The starting design is a 125-residue nanobody (VHH) modelled against dihydrofolate reductase from an unclassified Candidatus Epulonipiscium. Every structure and binding outcome described here comes from computation, not from experiment. Residues are numbered sequentially along each chain, without an antibody numbering scheme.

Target sequence: MINMIVAVSKNNQIGANNALPWNIKEDMKFFRTKTMGKTVIMGRKTYESIGKALPNRKNVILTTNKDLKVDGAIVVTSIEEAIKIAKEDDTFIIGGGEIYNLFMPHAEQLFITQVDTDILGDTTFPEYKDKFRCIEIVDKTDNAQKFNYKFSTWVRI

Starting nanobody: QVQLVESGGGSVQAGGSLRLSCAASGRTSSIVLMAWFRQAPGKERENVAVISWSTGSTYYAESVKGRFTISRDNAKNTVYLQMNSLKPEDTAVYYCAAILWFGLDGLEADLYAYWGQGTQVTVSS

Computed backbone of the complex, before any changes:
């Protein structure tokens, strides 16, 4: 099953990582809990931001750079190669914007954290509401930072 | 692609104070979290404190709450650890670390890719 996991601002913006509020430990464990022991697929820029292969997960980097080698990761140069790997086990697309765009037609579920903030990112997460039905919404308040946020789960129609 | 340099370590008697600094350079605009970890001889590296770069929200390990304060100066790309009421059990190498991607838990050392070289803190009885 191909899943996407993303945090966005009010205007569906991504890529402003240092501007998004840091949630306290319980909410931040959501990413780890969903992806632990699974496959994660990311673009080169997301890998460079993380700075290493994520432990205890199968890491796949989708890039046009045929010469890239990363210890602890599988590097692929086409979406077809990435999809082949994604069909082997539960898979989470973790960004960035170009990778979300490429995988939107293939995703079965979306896990979206929507932070109630006007902070602008570098790019927009692809439109999804006409193709996915929301099956769960959890409203939360970060008491330390006084932000509201929603966690929502979406399934392809 | 962030470089971290600690300073301010040294020797102090129990009950004393030290202030550690960690200067960041490189892709500093991408920093999401800064943290201090420490490692005593024969022990695993453990989290001491975490600070959110954008909001200033903080987390402290239980063993240091009320004694240590993490702070930041975004203009200088620097994070500080003010350590008061030091105990011999605070003796360790202290490491500065950074996360540049919002999806990572800041409490687990193996999720940090960017580390300083460490600075020794020794607290004598």
């Amino acid at each position: 099953m191909i899943n996407m996991i993303v945090a966005v601002s009010k205007n569906n913006q991504i890529g402003a990582n240092n501007a998004l509020p840091w949630n306290i430990k319980e909410d931040m464990k959501f990413f780890r809990t969903k992806t632990m022991g699974k496959t994660v697929i990311m673009g080169r820029k997301t890998y460079e931001s993380i700075g290493k292969a994520l432990p205890n997960r199968k890491n796949v980097i989708l890039t046009t750079n045929k010469d890239l080698k990363v210890d602890g990761a599988i590097v692929v140069t086409s979406i077809e190669e990435a999809i082949k790997i994604a069909k082997e086990d539960d898979t989470f697309i973790i960004g960035g914007g170009e990778i979300y765009n490429l995988f939107m037609p293939h995703a079965e579920q979306l896990f979206i954290t929507q932070v109630d903030t006007d902070i602008l990112g570098d790019t927009t997460f692809p439109e999804y509401k006409d193709k996915f039905r929301c099956i769960e919404i959890v409203d939360k308040t970060d008491n330390a930072q006084k932000f509201n946020y929603k966690f929502s789960t979406w399934v392809r129609i | 692609q962030v470089q971290l340099v600690e300073s301010g370590g040294g020797s102090v008697q129990a009950g004393g104070s030290l202030r550690l600094s960690c200067a960041a350079s490189g892709r500093t605009s991408s920093i999401v979290l800064m943290a201090w970890f420490r490692q005593a001889p024969g022990k695993e590296r453990e989290n001491v404190a975490v600070i959110s770069w954008s909001t200033g929200s903080t987390y402290y390990a239980e063993s240091v709450k009320g004694r240590f304060t993490i702070s930041r100066d975004n203009a200088k790309n620097t994070v500080y650890l003010q350590m008061n009421s030091l105990k011999p059990e605070d003796t360790a190498v202290y490491y500065c670390a950074a996360i540049l991607w919002f999806g990572l838990d800041g409490l687990e050392a193996d999720l940090y890719a960017y580390w300083g070289q460490g600075t020794q803190v020794t607290v004598s009885s």

CDR3 makes most of the initial interface. Its W101 sits among target F31, T46, S49, I50 and I94, and its F102 lies against target A7 and N17. Further along the loop, D110 and Y114 form hydrogen bonds with target K52 and E48. CDR1 meets target N17 and N18, while CDR2 rests on target A19, P21 and Q145. Each design alters the template, the best sequence so far, and is compared with it.

## Design 1: L104M

L104 in CDR3 rests against target L54. Replacing it with methionine is predicted to impair binding severely, and the starting sequence remains the template. The variant has no reliable docked structure. A compact, branched side chain may fit better than a longer, flexible one, but the original contact hardly explains so large an effect.

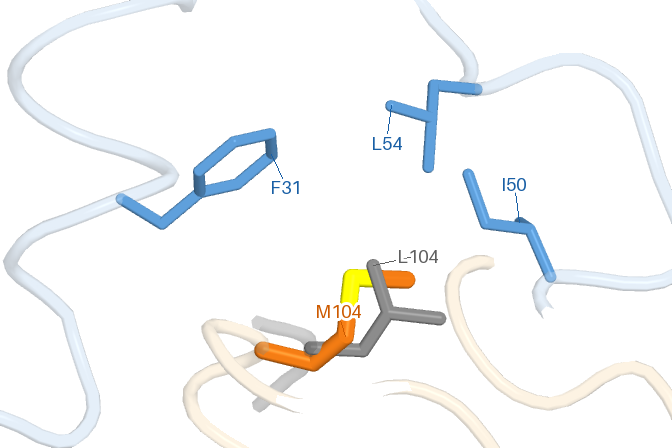
L104M near target F31, I50 and L54, with the old side chain gray, the new one orange and target residues blue. Only one of the repeated predictions is pictured each time, with dashes for its possible hydrogen bonds; the description keeps to bonds found in a majority of the models.

## Design 2: S52I/F102Y/G106P

S52 in CDR2 grazes target W22. In CDR3, F102 contacts target A7 and N17, and G106 has no lasting partner. The combination ranks better and becomes the template. I52 now lies against target W22 and I24, and P106 against these and target M28. Y102 keeps the phenylalanine's contacts, reaches target W22 and hydrogen-bonds to target D27, while binder R27 gains a hydrogen bond to target S49. Added hydrophobic contact and a stiffer loop could both help, though no single substitution can be credited.

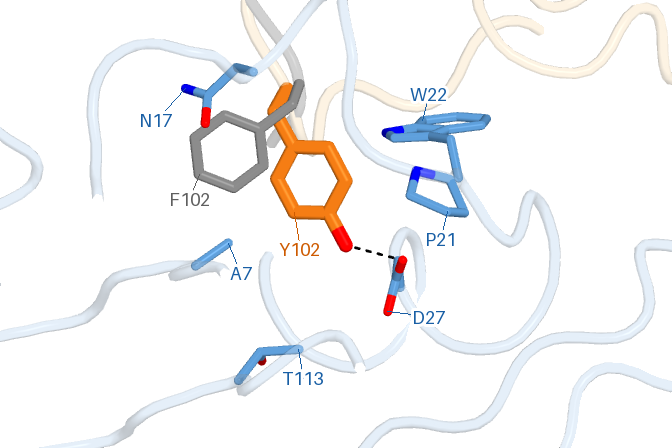
F102Y with target A7, N17, P21, W22, D27 and T113.

## Design 3: L33M

L33 in CDR1 leans on target W22. Methionine here ranks worse and is discarded. It makes no consistent target contact, and the binder also loses the contact of P106 with target W22 and the hydrogen bond from T55 to target Q145. Leucine's branched shape probably sits more steadily against the tryptophan ring.

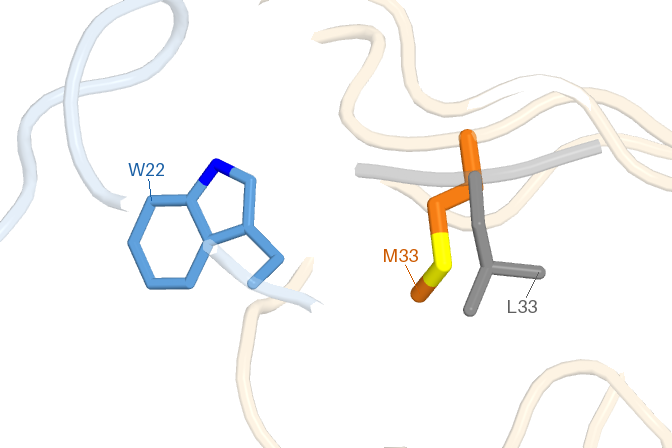
L33M beside target W22.

## Design 4: Y102S

Y102 touches target A7, N17, W22 and D27, forming a hydrogen bond with the last. Shortening it to serine is predicted to be tolerated, with no gain, so tyrosine stays. Serine only brushes target L20 and W22, and the same T55 and P106 interactions disappear as in design 3. The tyrosine's ring and hydrogen bond thus seem dispensable in this template, and those two secondary losses are unlikely to explain design 3 by themselves.

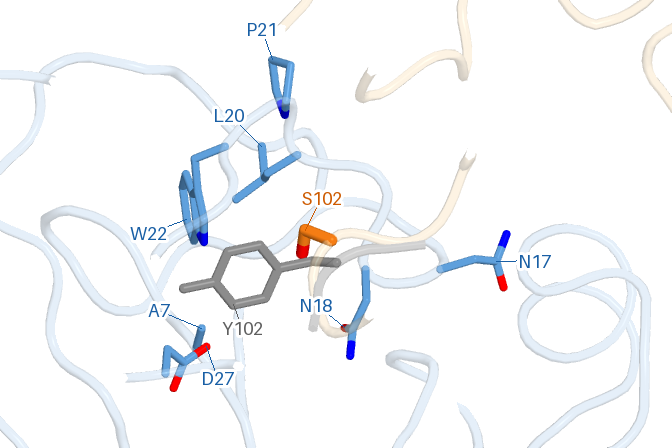
Y102S with target A7, N17, N18, L20, P21, W22 and D27.

## Design 5: D105R

D105 in CDR3 contacts M28 on a target helix. Reversing its charge with arginine is predicted to be highly damaging, and the template is kept. No dependable pose emerges. The same helix carries target K29 and R32, so a long, positive side chain may be both crowded and repelled.

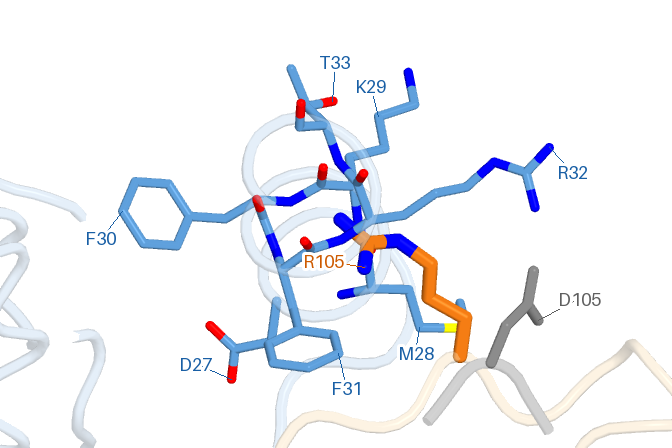
D105R, with the variant laid onto the earlier pose, beside target D27, M28, K29, F30, F31, R32 and T33.

## Design 6: T55Y/L100F/Y112G

T55 in CDR2 contacts target P21 and hydrogen-bonds to target Q145. In CDR3, L100 meets target S49 and Y112 skims target K52. Together the substitutions rank far worse and are dropped. The nanobody cannot be placed with confidence. Two new aromatic rings may crowd the interface, or glycine may loosen CDR3, but these effects cannot be separated.

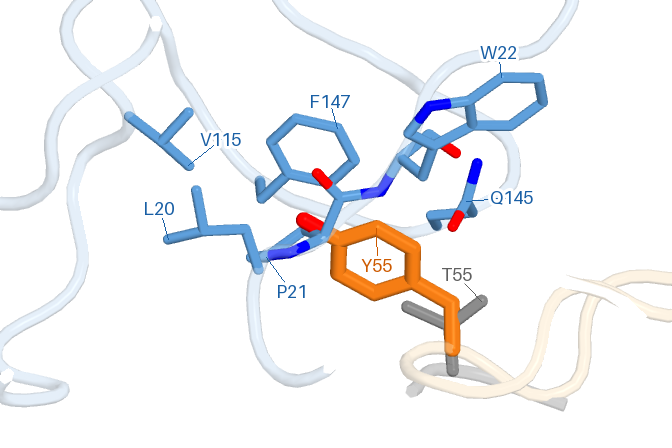
T55Y, with the variant laid onto the earlier pose, near target L20, P21, W22, V115, Q145 and F147.

## Design 7: W101F

W101 occupies the pocket formed by target F31, T46, S49, I50 and I94. With phenylalanine the design ranks about the same, and tryptophan is retained. The smaller ring keeps all these partners except S49. Meanwhile binder L104 reaches target F31, and binder Y102 hydrogen-bonds to the backbone of target P21. This largely nonpolar pocket appears to accept either hydrophobic aromatic ring.

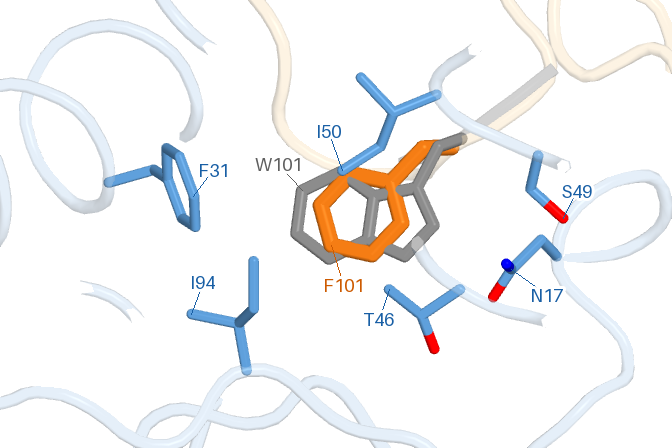
W101F among target N17, F31, T46, S49, I50 and I94.

## Design 8: L104F/P106L/L111K

All three positions lie in CDR3. L104 lightly touches target W22, M28, I50 and L54, P106 sits against target W22, I24 and M28, and L111 rests on target P55. The set is predicted to impair binding greatly and is not carried forward. There is no trustworthy complex to inspect. Extra bulk at 104, loss of proline's rigidity and a positive charge near the target's arginines are all possible causes.

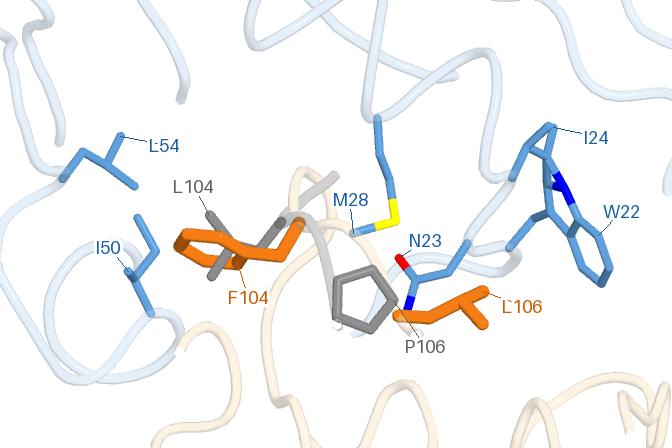
L104F and P106L with target W22, N23, I24, M28, I50 and L54.

## Design 9: G103M

G103 in CDR3 makes only glancing contact with target W22, M28 and F31. Methionine is predicted to improve binding and enters the template. It settles against target D27 and F31, probably filling space that glycine leaves empty. The pose also shifts: binder L33 and I52 meet target N23, binder S54 meets target P21, and binder P106 leaves target W22. Some of the benefit may come from this rearrangement.

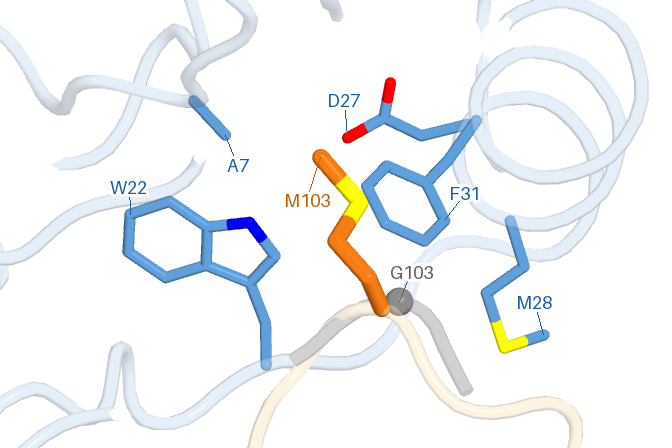
G103M with target A7, W22, D27, M28 and F31.

## Design 10: I52S/T55G/M103G

I52 now contacts target N23 and Q145, T55 hydrogen-bonds to target Q145, and M103 lies against target D27 and F31. Shrinking all three ranks worse, so the template stands. S52 touches target W22, G55 has no stable partner, and G103 only grazes target M28 and F31. The pose moves again, bringing CDR1 onto target N17, N18 and W22 but breaking the hydrogen bond from binder R27 to target S49. Removing methionine plausibly contributes, given design 9, although the CDR2 substitutions may matter too.

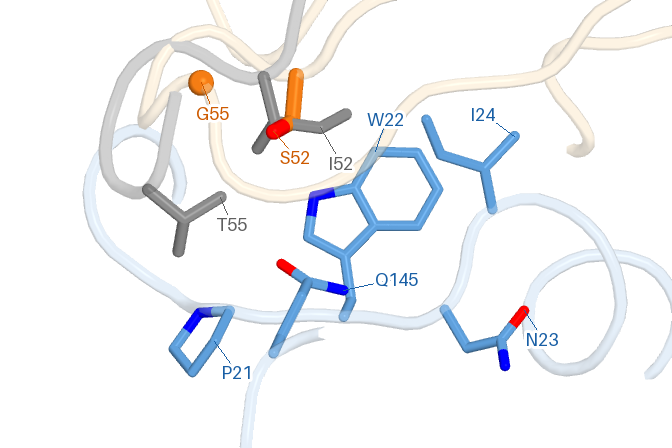
I52S and T55G near target P21, W22, N23, I24 and Q145.

## Design 11: L111E

L111 in CDR3 lies against P55 in a target loop. Glutamate is predicted to be advantageous, and this design becomes the template. E111 forms salt bridges with target R32 and R57, suggesting that a carboxylate suits this basic patch better than leucine does. Binder D105 also pairs with target K29. Binder M103 exchanges target D27 for the strand residues I5 and V6, and binder I52 leaves target N23.

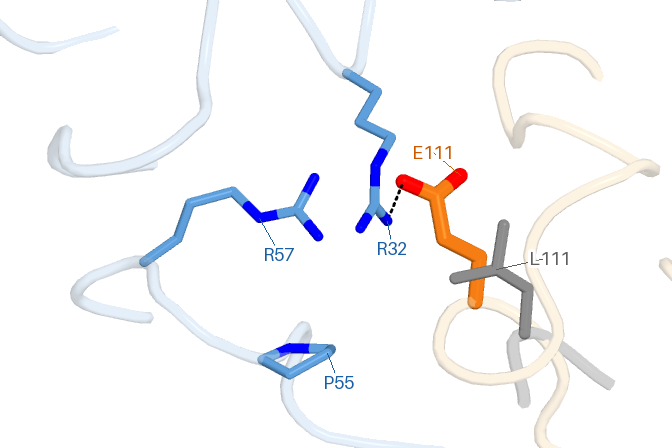
L111E with target R32, P55 and R57.

## Design 12: R27N

R27 in CDR1 now only brushes target E48 and S49. Asparagine is predicted to be tolerated but offers no advantage and is not adopted. It has no persistent target contact, which suggests that the arginine contributes little in this pose.

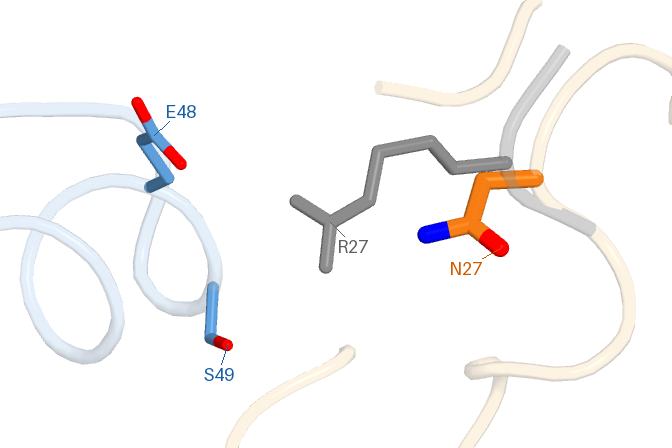
R27N near target E48 and S49.

## Design 13: V32K/W101H/A113N

V32 in CDR1 skims target N17. In CDR3, W101 fills its pocket beside target F31, I50 and I94, and A113 lies against target G51 and K52. The design ranks far worse and is set aside, yielding no credible binding mode. Histidine is more polar than either ring that the pocket has accepted, making it a reasonable suspect, but the lysine or asparagine could also be responsible.

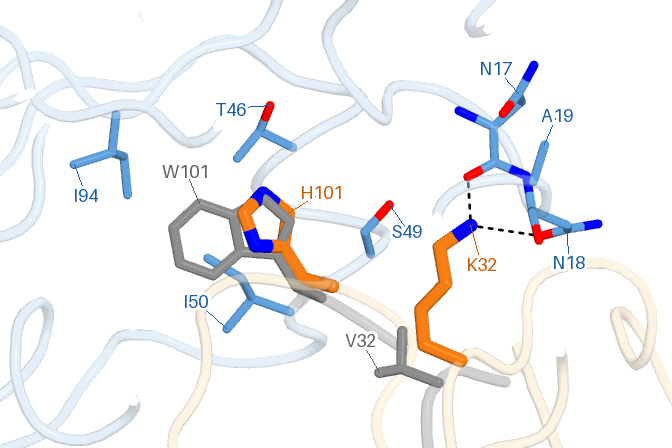
W101H and V32K with target N17, N18, A19, T46, S49, I50 and I94.

## Design 14: S57G

S57 in CDR2 has a marginal contact with target Q145. Glycine leaves predicted binding essentially unchanged, and serine is kept. G57 makes no regular contact. Elsewhere, binder D105 trades its salt bridge to target K29 for contact with target M28, and binder M103 loses target V6. Neither the serine nor that salt bridge appears essential.

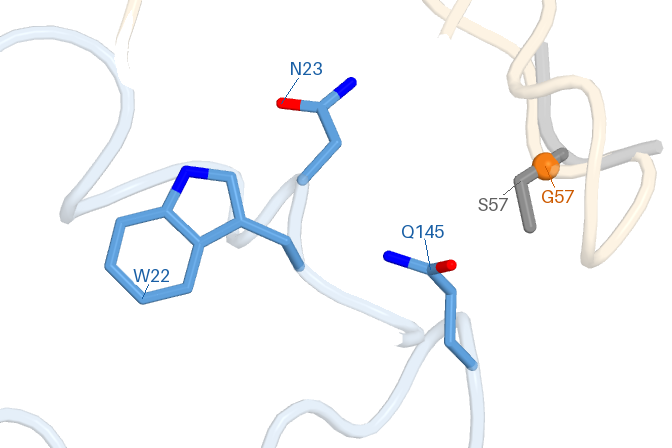
S57G near target W22, N23 and Q145.

## Design 15: L100K/M103G/D105Y

Within CDR3, L100 contacts target S49, M103 reaches target I5, V6 and F31, and D105 pairs with target K29. Changing all three is predicted to be very damaging, and the template is unaltered. In a shifted pose, K100 just grazes target E48 and S49, G103 has no steady partner, and Y105 lies on target D27, M28 and F31. Binder V32 gains target N18, while binder P106 loses target M28. The tyrosine's new contacts seem not to compensate for what is lost, though the blame cannot be apportioned.

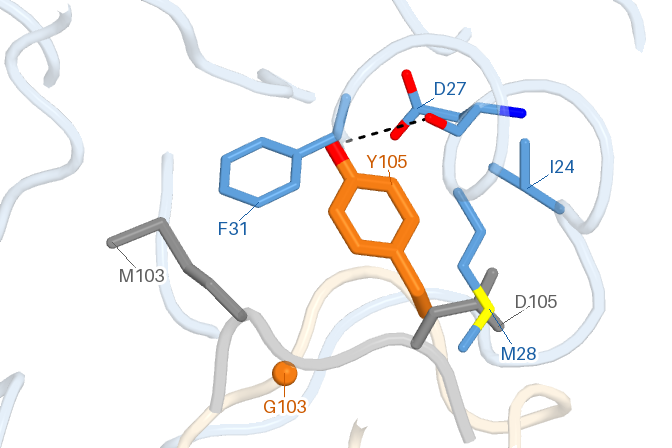
D105Y and M103G, with the old binder laid onto the new pose, beside target I24, D27, M28 and F31.

## Design 16: L107I

L107 in CDR3 touches target M28. Its isomer isoleucine ranks about level with the template and is not taken up. The M28 contact fades, while binder S54 gains a hydrogen bond to the backbone of target L20. Either the changes offset each other or both are minor.

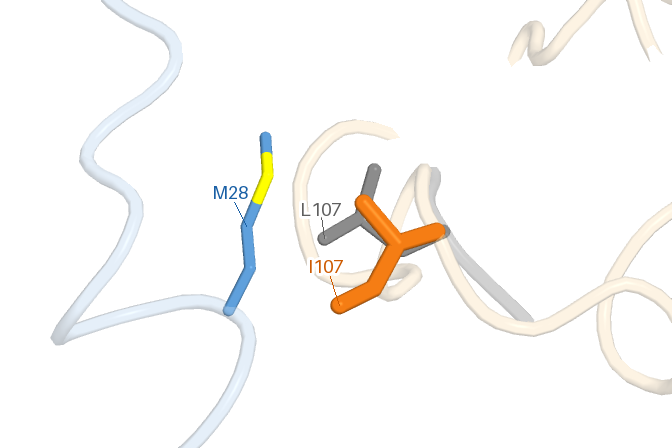
L107I beside target M28.

## Design 17: S54E

S54 in CDR2 lies at the edge of the interface, just touching target N18. Glutamate is predicted to be tolerated without benefit, so serine remains. E54 only brushes target A19. Binder V50, I52 and Y59 gain contact with target I24, and binder D105 loses its salt bridge to target K29. Unlike E111, this glutamate finds no positive partner, which may explain its neutrality.

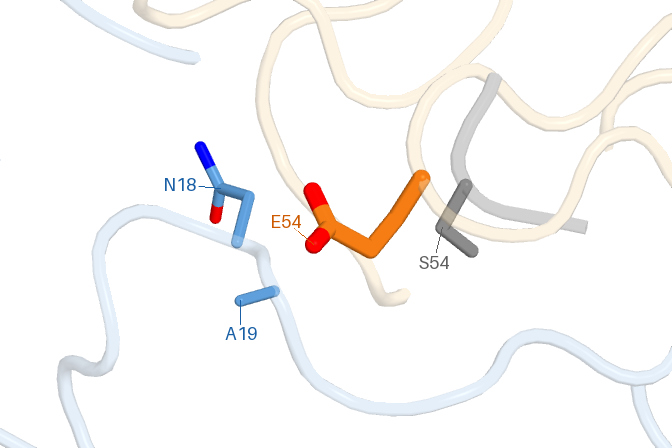
S54E near target N18 and A19.

## The resulting nanobody

The best sequence overall is design 11, which carries S52I/F102Y/G103M/G106P/L111E. It ranks far better than the starting nanobody, and its interface is predicted with confidence.

Final nanobody: QVQLVESGGGSVQAGGSLRLSCAASGRTSSIVLMAWFRQAPGKERENVAVIIWSTGSTYYAESVKGRFTISRDNAKNTVYLQMNSLKPEDTAVYYCAAILWYMLDPLEADEYAYWGQGTQVTVSS

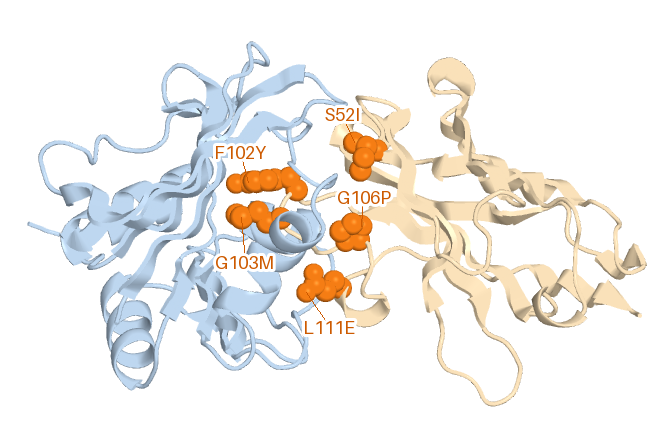
The whole final complex, with the target pale blue, the binder pale orange and side chains that differ from the start as orange spheres.

The predictions favor a binder whose CDR3 combines a hydrophobic center with an acidic flank. Binder position 101 suits tryptophan or phenylalanine against target F31, I50 and I94, and position 103 suits methionine over glycine, reaching target I5, V6 and F31. Glutamate at binder position 111 pairs with target R32 and R57, while binder D105, E108 and D110 engage target K29 and R32. Binder A113 and Y114 hold the edge at target E48, G51 and K52. Binder I52 and P106, against target W22 and M28 respectively, are worth keeping, although their benefit is seen only in combination with Y102.

The predictions disfavor methionine in place of leucine at binder positions 33 and 104, and arginine at 105 beside the basic helix. Combinations that add aromatic bulk, make position 101 more polar or remove M103 also fare badly, without any one cause being isolated. Binder positions 27, 54, 57, 102 and 107 each accept the single substitution tested, and so appear to offer the most freedom.